Minibinder variants against the KRAB domain of human zinc finger protein 862

The target was the KRAB domain of human zinc finger protein 862. Its site was a largely hydrophobic surface, built from helices and the loops beside them and dotted with acidic side chains.

Target sequence: VVFEDVAVYFTREEWGMLDKRQKELYRDVMRMNYELLASLGPAAAKPDLISKLERRAAPWIKDPNGPKWGKG

Starting binder, 91 residues: SRPARALIRALRRAAVSPRMRRLAEEIIRTVRGSRSPSAERKYMNFARAVELLERAVRRGKVSEAYAVEMLRKLRDYVRLLVRVGEALEAQ

Computed backbone of the complex, before any changes:
């Protein structure tokens, strides 16, 4: 199991409907999924998304079919 | 739907304590009470996350308190997905 198996993304339209607390909930869930994955196997490289969320940086996620998130 | 059934099954398997069971049933009610295709597209990934949670709890890698907190956040996140999906359908 890799992080992409448990990662969940919003579309750009969906993301635009979230307030600040709801975006933080997303960050919390993704962080907990990574922690679970790390607890069960050899140390994997930290996903770029997790690094961005830890810094509270805008989550620019390169997804062939997903939205790109910008400022705001 | 198949993703909803997978998530429900995973939640029931993972719920090894009374607190986890109560939260799992809250999530199951939300999943069963919803007809949001956008939320359903995400349920398989949640099912996989819950399967990881079950594995971690049974192997003693995370505490019951951690598992309860994860299920609490997952409950709120699933509710959010359903609300967002329903709002998009109403537009």
């Amino acid at each position: 199991v890799v992080f992409e198996d448990v990662a969940v993304y919003f579309t750009r339209e969906e993301w635009g409907m979230l307030d600040k607390r709801q975006k933080e909930l997303y960050r919390d869930v993704m962080r907990m999924n990574y922690e679970l994955l790390a607890s069960l196997g050899p140390a994997a490289a930290k996903p770029d998304l997790i690094s961005k969320l830890e810094r509270r940086a805008a989550p620019w996620i390169k997804d062939p079919n997903g939205p790109k998130w910008g400022k705001g | 739907s198949r993703p909803a059934r997978a998530l429900i099954r995973a939640l029931r398997r993972a719920a090894v304590s009374p607190r986890m069971r109560r939260l799992a049933e809250e999530i199951i009610r939300t999943v069963r009470g919803s007809r949001s295709p956008s939320a359903e597209r995400k349920y398989m990934n949640f099912a996989r996350a819950v399967e990881l949670l079950e594995r971690a709890v049974r192997r003693g890698k995370v505490s019951e308190a951690y598992a309860v907190e994860m299920l609490r956040k997952l409950r709120d996140y699933v509710r959010l997905l359903v609300r967002v999906g329903e709002a998009l359908e109403a537009q």

All structures and outcomes given here were computed with a structural model, so they are plausible predictions that no measurement has checked.

The starting binder met the site with its third and fourth helices. Helix 3 lay against target V6, V8, L36 and L40, while helix 4 covered target F10, L25, V29 and M32. Binder K42, R48 and K73 formed salt bridges with target E14, D5 and D28, respectively. Each step was made on the running best, and its mutations were carried forward only if the variant ranked higher.

Step 1, R41H, left the predicted affinity about the same. Neither arginine nor histidine at this helix 3 position kept a steady contact with the target, so the change in length and charge probably had little to act on.

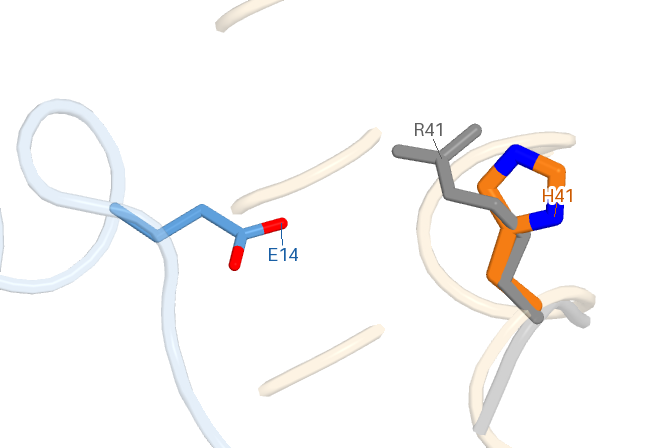
R41H near target E14, with the old side chain in gray, the new one in orange and the target in blue. Dashes in these pictures mark polar contacts in a single prediction; the text goes by what most predictions agree on, which may be fewer bonds.

In step 2, L80S ranked level with the starting design. The leucine on helix 4 had rested against target L18 and Q22. The small, polar serine let go of L18 but stayed against Q22 and hydrogen-bonded to it. Elsewhere, binder S38 gained a hydrogen bond to target E14, while binder V84 lost touch with E14 and binder R48 lost its salt bridge. These gains and losses may have offset one another.

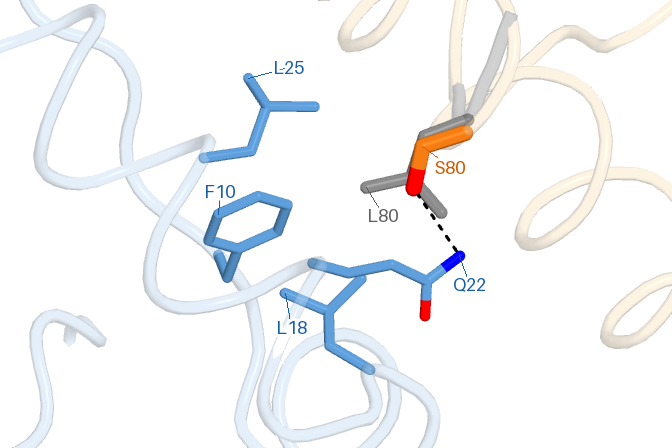
L80S with target F10, L18, Q22 and L25.

Step 3 combined R48Y+K61T, and the calculation was indifferent to the pair. On helix 3, tyrosine still lay against target D5 but, being uncharged, could not keep the arginine's salt bridge. Loop position 61 only grazed target S39 and L40 with either side chain. Binder R59 picked up a hydrogen bond to the backbone of L40, which may have compensated.

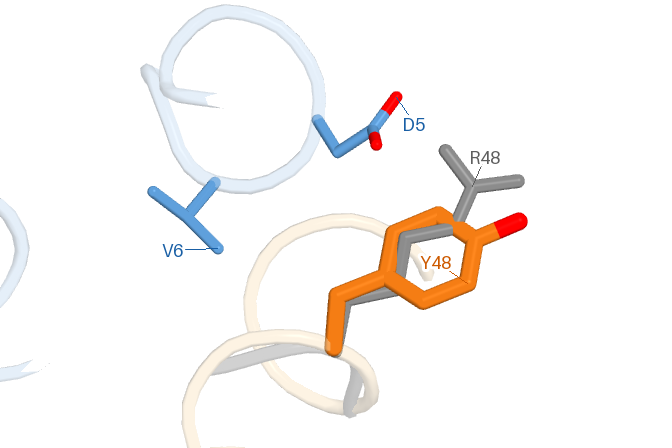
R48Y beside target D5 and V6.

Step 4, S38R+L81I, was favored by the calculation and became the running best. On helix 3, arginine only brushed target E14, as serine had, and on helix 4, isoleucine took over the leucine's contact with target F10. Binder Y66 lost its hydrogen bond to the backbone of target M32. These contacts did not explain the gain. A positive charge near acidic E14 may have helped, as may a differently branched side chain against the F10 ring, but neither mutation was tried alone.

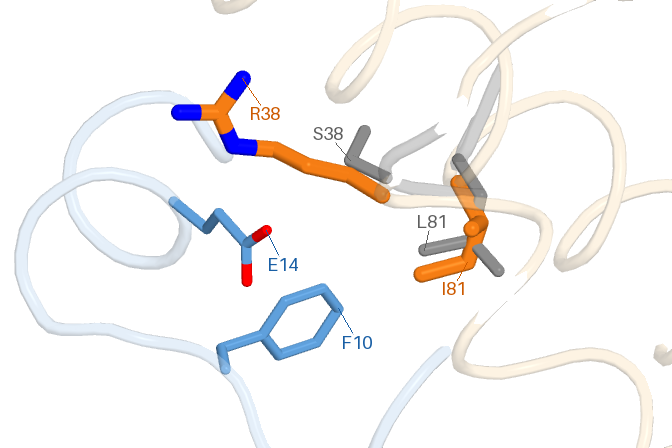
S38R+L81I with target F10 and E14.

With M70Y in step 5, predicted affinity was higher, and the mutation was carried forward. The methionine on helix 4 had sat against target M32 and L36. Tyrosine kept both contacts and also reached target N33, lying against it and forming a hydrogen bond, although binder K73 lost contact with M32. The likely advantage was that tyrosine matched a mixed patch, offering a ring to the hydrophobic side chains and a hydroxyl to the polar residue among them.

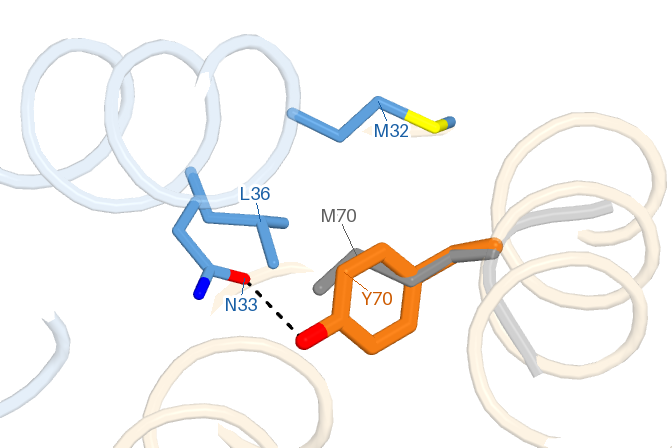
M70Y with target M32, N33 and L36.

Step 6 introduced R38W+K42N on helix 3, and the variant ranked about the same as the running best. In the model of that running best, binder R38 and K42 each formed a salt bridge with target E14. Tryptophan instead lay against target F10 and E14 and hydrogen-bonded to the latter, while asparagine lost the bridge and most of the lysine's contact with target V8. Binder F46, L52 and Y70 also shed some packing. The broad tryptophan ring may have made up for these losses.

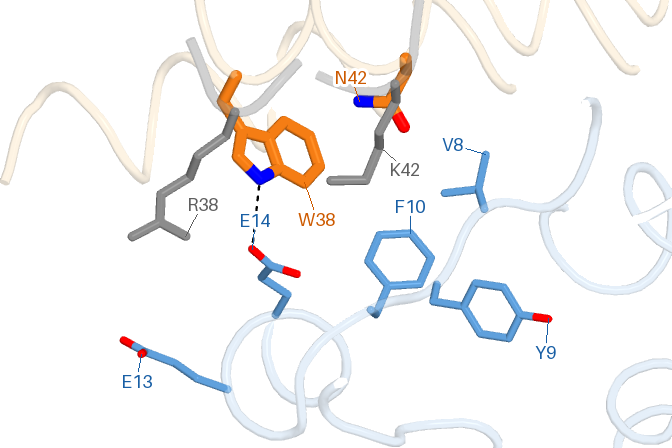
R38W+K42N with target V8, Y9, F10, E13 and E14.

L52V, in step 7, was neither favored nor disfavored. The leucine on helix 3 reached into a hydrophobic cluster of target V1, V6, L36, L37 and L40. The shorter valine gave up V6 and L40, while binder V62 came into contact with L36. Enough of the cluster apparently remained covered.

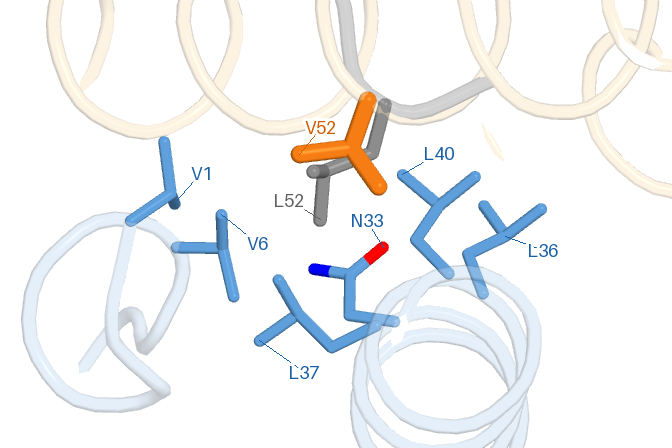
L52V among target V1, V6, N33, L36, L37 and L40.

Step 8, E89D, made no real difference to predicted affinity. The mutation shortened an acidic side chain on helix 4 that had no lasting contact with the target in either form.

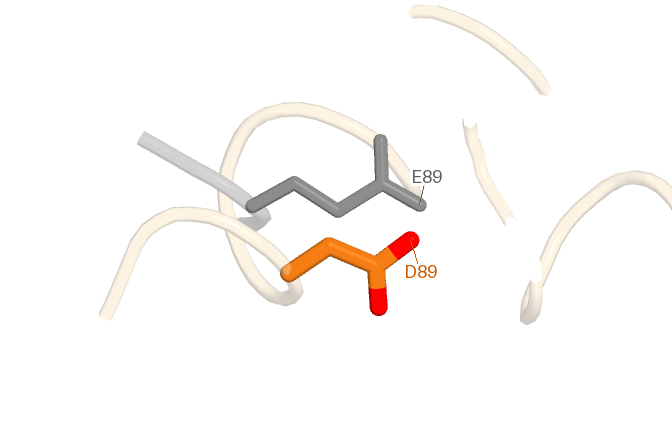
E89D, with no target residue close enough to be drawn.

In step 9, R59L ranked alongside the running best. Arginine at this helix 3 position only skimmed target L40, and leucine did no more, although its chemistry suited a hydrophobic neighbor. Binder R48 gained a contact with target D5, to no evident effect.

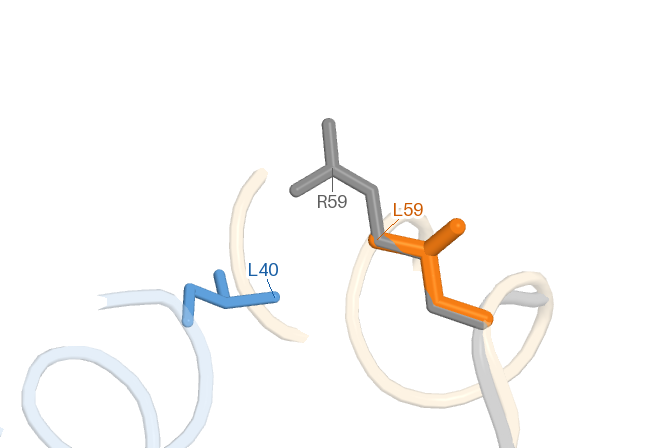
R59L near target L40.

Step 10 tried R59M, and predicted affinity held steady. The flexible methionine also made only glancing contact with target L40, and binder R48 again settled against target D5. Position 59 seemed too peripheral for the choice between a charged and a hydrophobic side chain to matter.

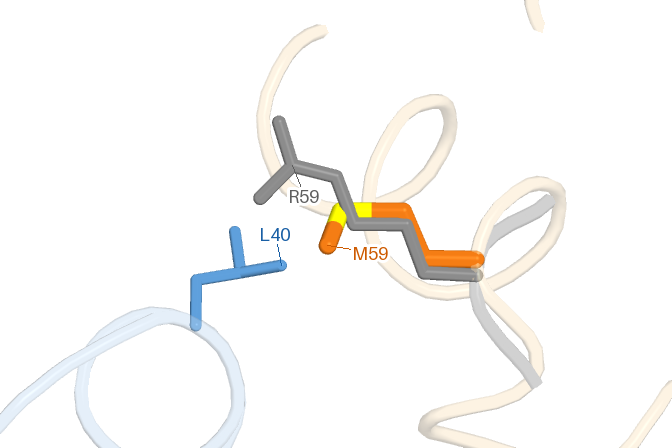
R59M near target L40.

For R55T+L88R in step 11, the calculation showed no preference. Threonine on helix 3 kept the arginine's contact with target L40. On helix 4, L88 had lain against target E13, E14 and M17, and its replacement kept E14 and M17 while adding a salt bridge to E14 and a hydrogen bond to target T11. Binder K42 lost its own bridge to E14, however, so the new charge pair may simply have replaced an existing one.

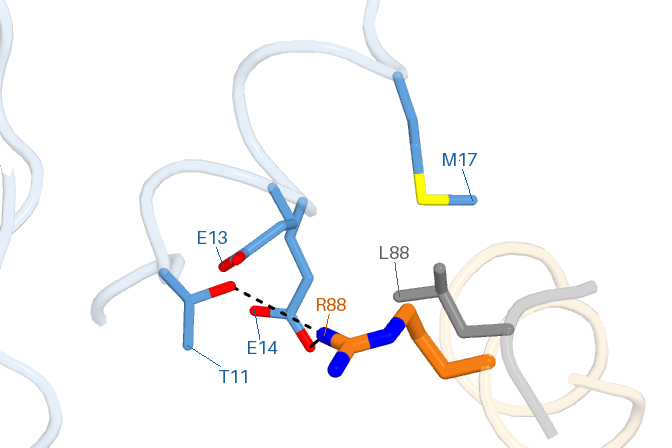
L88R with target T11, E13, E14 and M17.

Step 12, Y77M, ranked higher and became the running best. The tyrosine on helix 4 had occupied a hydrophobic patch formed by target V8, F10, L25, Y26 and V29. Methionine kept all of these except V8, while binder K42 gained contact with F10 and binder K73 regained target M32. A slimmer, flexible side chain with no hydroxyl may have fitted this patch more easily and allowed its neighbors to close in.

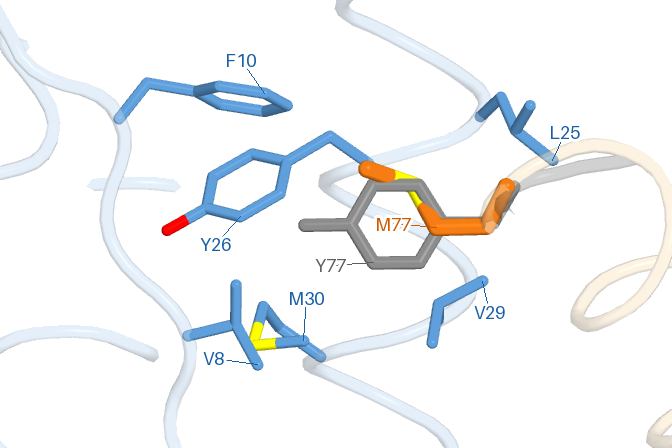
Y77M among target V8, F10, L25, Y26, V29 and M30.

Predicted affinity was essentially unchanged by D76E in step 13. Both acids lay against target L25 from helix 4, and a leucine offered their charge no partner. Binder R48 gained contact with target D5 as binder K73 lost target M32.

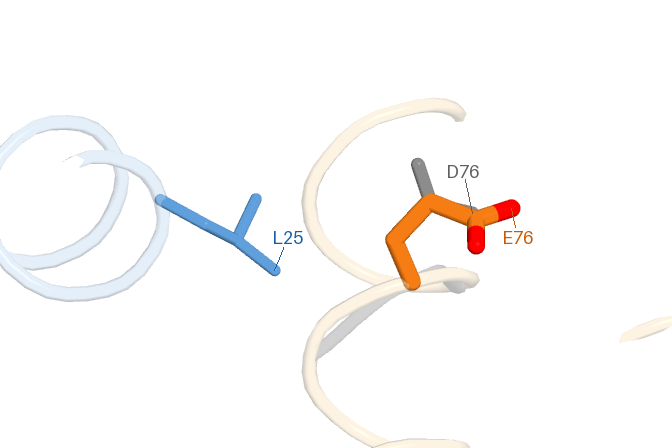
D76E beside target L25.

Step 14 repeated L52V, now with M77 in place, and it ranked even with the running best. This time valine held only target L36 and L37, losing V1, V6 and L40. Binder A56 also lost L40, while binder V62 again reached L36. Position 52 thus appeared to tolerate a smaller hydrophobic side chain in both backgrounds.

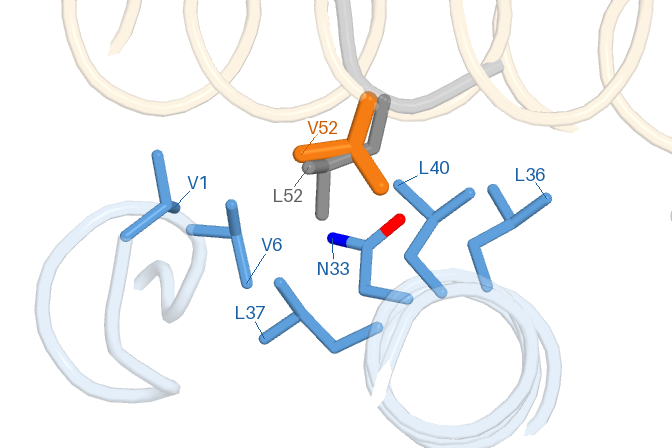
L52V with target V1, V6, N33, L36, L37 and L40.

D76A, in step 15, was neutral in the calculation. Alanine still touched target L25, binder Y66 recovered its hydrogen bond to the backbone of target M32, and binder R48 met target D5. Together with D76E, this suggested that neither charge nor length mattered much here.

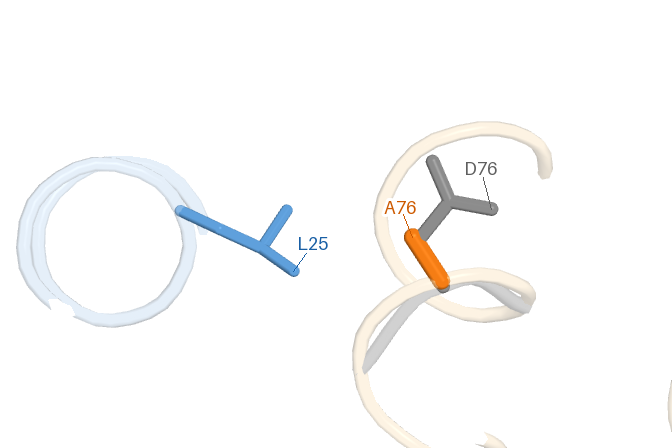
D76A beside target L25.

In step 16, L53F ranked neither higher nor lower. The larger ring on helix 3 met target L36 just as leucine had and found no new partner. Binder N45 gained a hydrogen bond to the backbone of target D5, but binder L52, Y70 and K73 lost packing against target V1, N33 and M32, respectively. The added bulk seemed only to redistribute contacts.

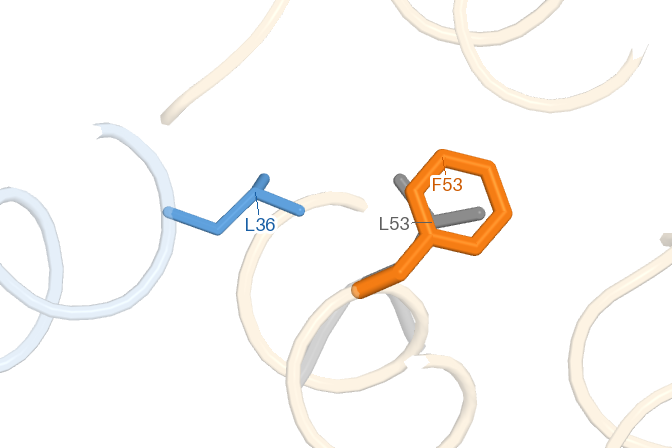
L53F beside target L36.

Step 17, A87V, left predicted affinity about where it was. Alanine on helix 4 had scarcely reached target M17, whereas valine rested against it, and binder V84 joined in. The extra hydrophobic contact was perhaps too near the edge of the interface to count.

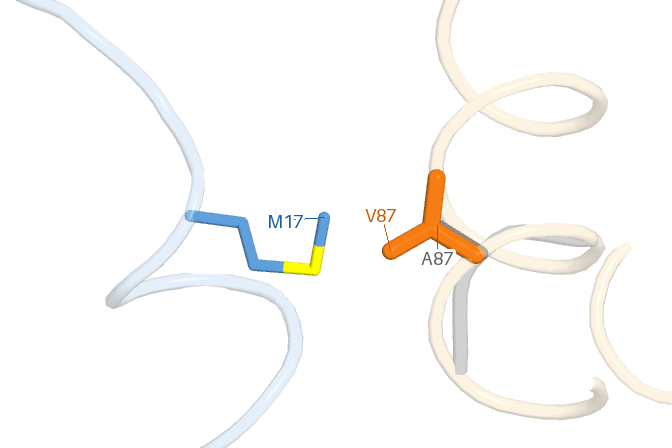
A87V beside target M17.

The overall best was the design from step 12, carrying S38R+M70Y+Y77M+L81I. It ranked far higher than the start, and its interface was predicted with confidence.

Final binder: SRPARALIRALRRAAVSPRMRRLAEEIIRTVRGSRSPRAERKYMNFARAVELLERAVRRGKVSEAYAVEYLRKLRDMVRLIVRVGEALEAQ

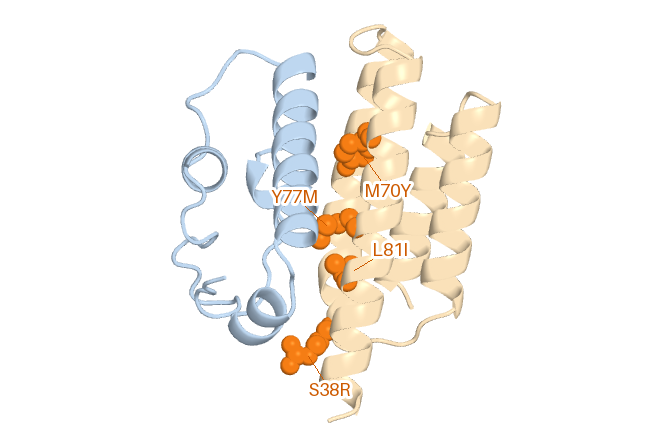
The whole final complex, with the target in pale blue, the binder in pale orange and the side chains that differ from the start as orange spheres.

Against this target, the predictions favored a hydrophobic face on binder helices 3 and 4, with polar groups placed where they had partners. The clearest preferences were tyrosine at binder position 70, covering target M32 and L36 while hydrogen-bonding to N33, and methionine over tyrosine at position 77, against target F10, L25, Y26 and V29. Arginine at 38 and isoleucine at 81 were favored as a pair, and in the final model they bridged to target E13 and E14 and lay against F10, respectively.

The rest of the modelled interface used hydrophobic binder F46, A49, L52 and L53 over target V6, V8 and the region around L36, binder N45 for hydrogen bonds to the target backbone, and binder K42 and K73 for salt bridges with target E14 and D28. Of these, F46, A49, N45 and K73 were never varied. No step was clearly disfavored, so the things to avoid were a return to the starting residues at 70 and 77 and changes that brought no predicted gain: extra bulk at 53, another positive charge competing for target E14, and substitutions at fringe positions such as 41, 59, 76, 87 and 89.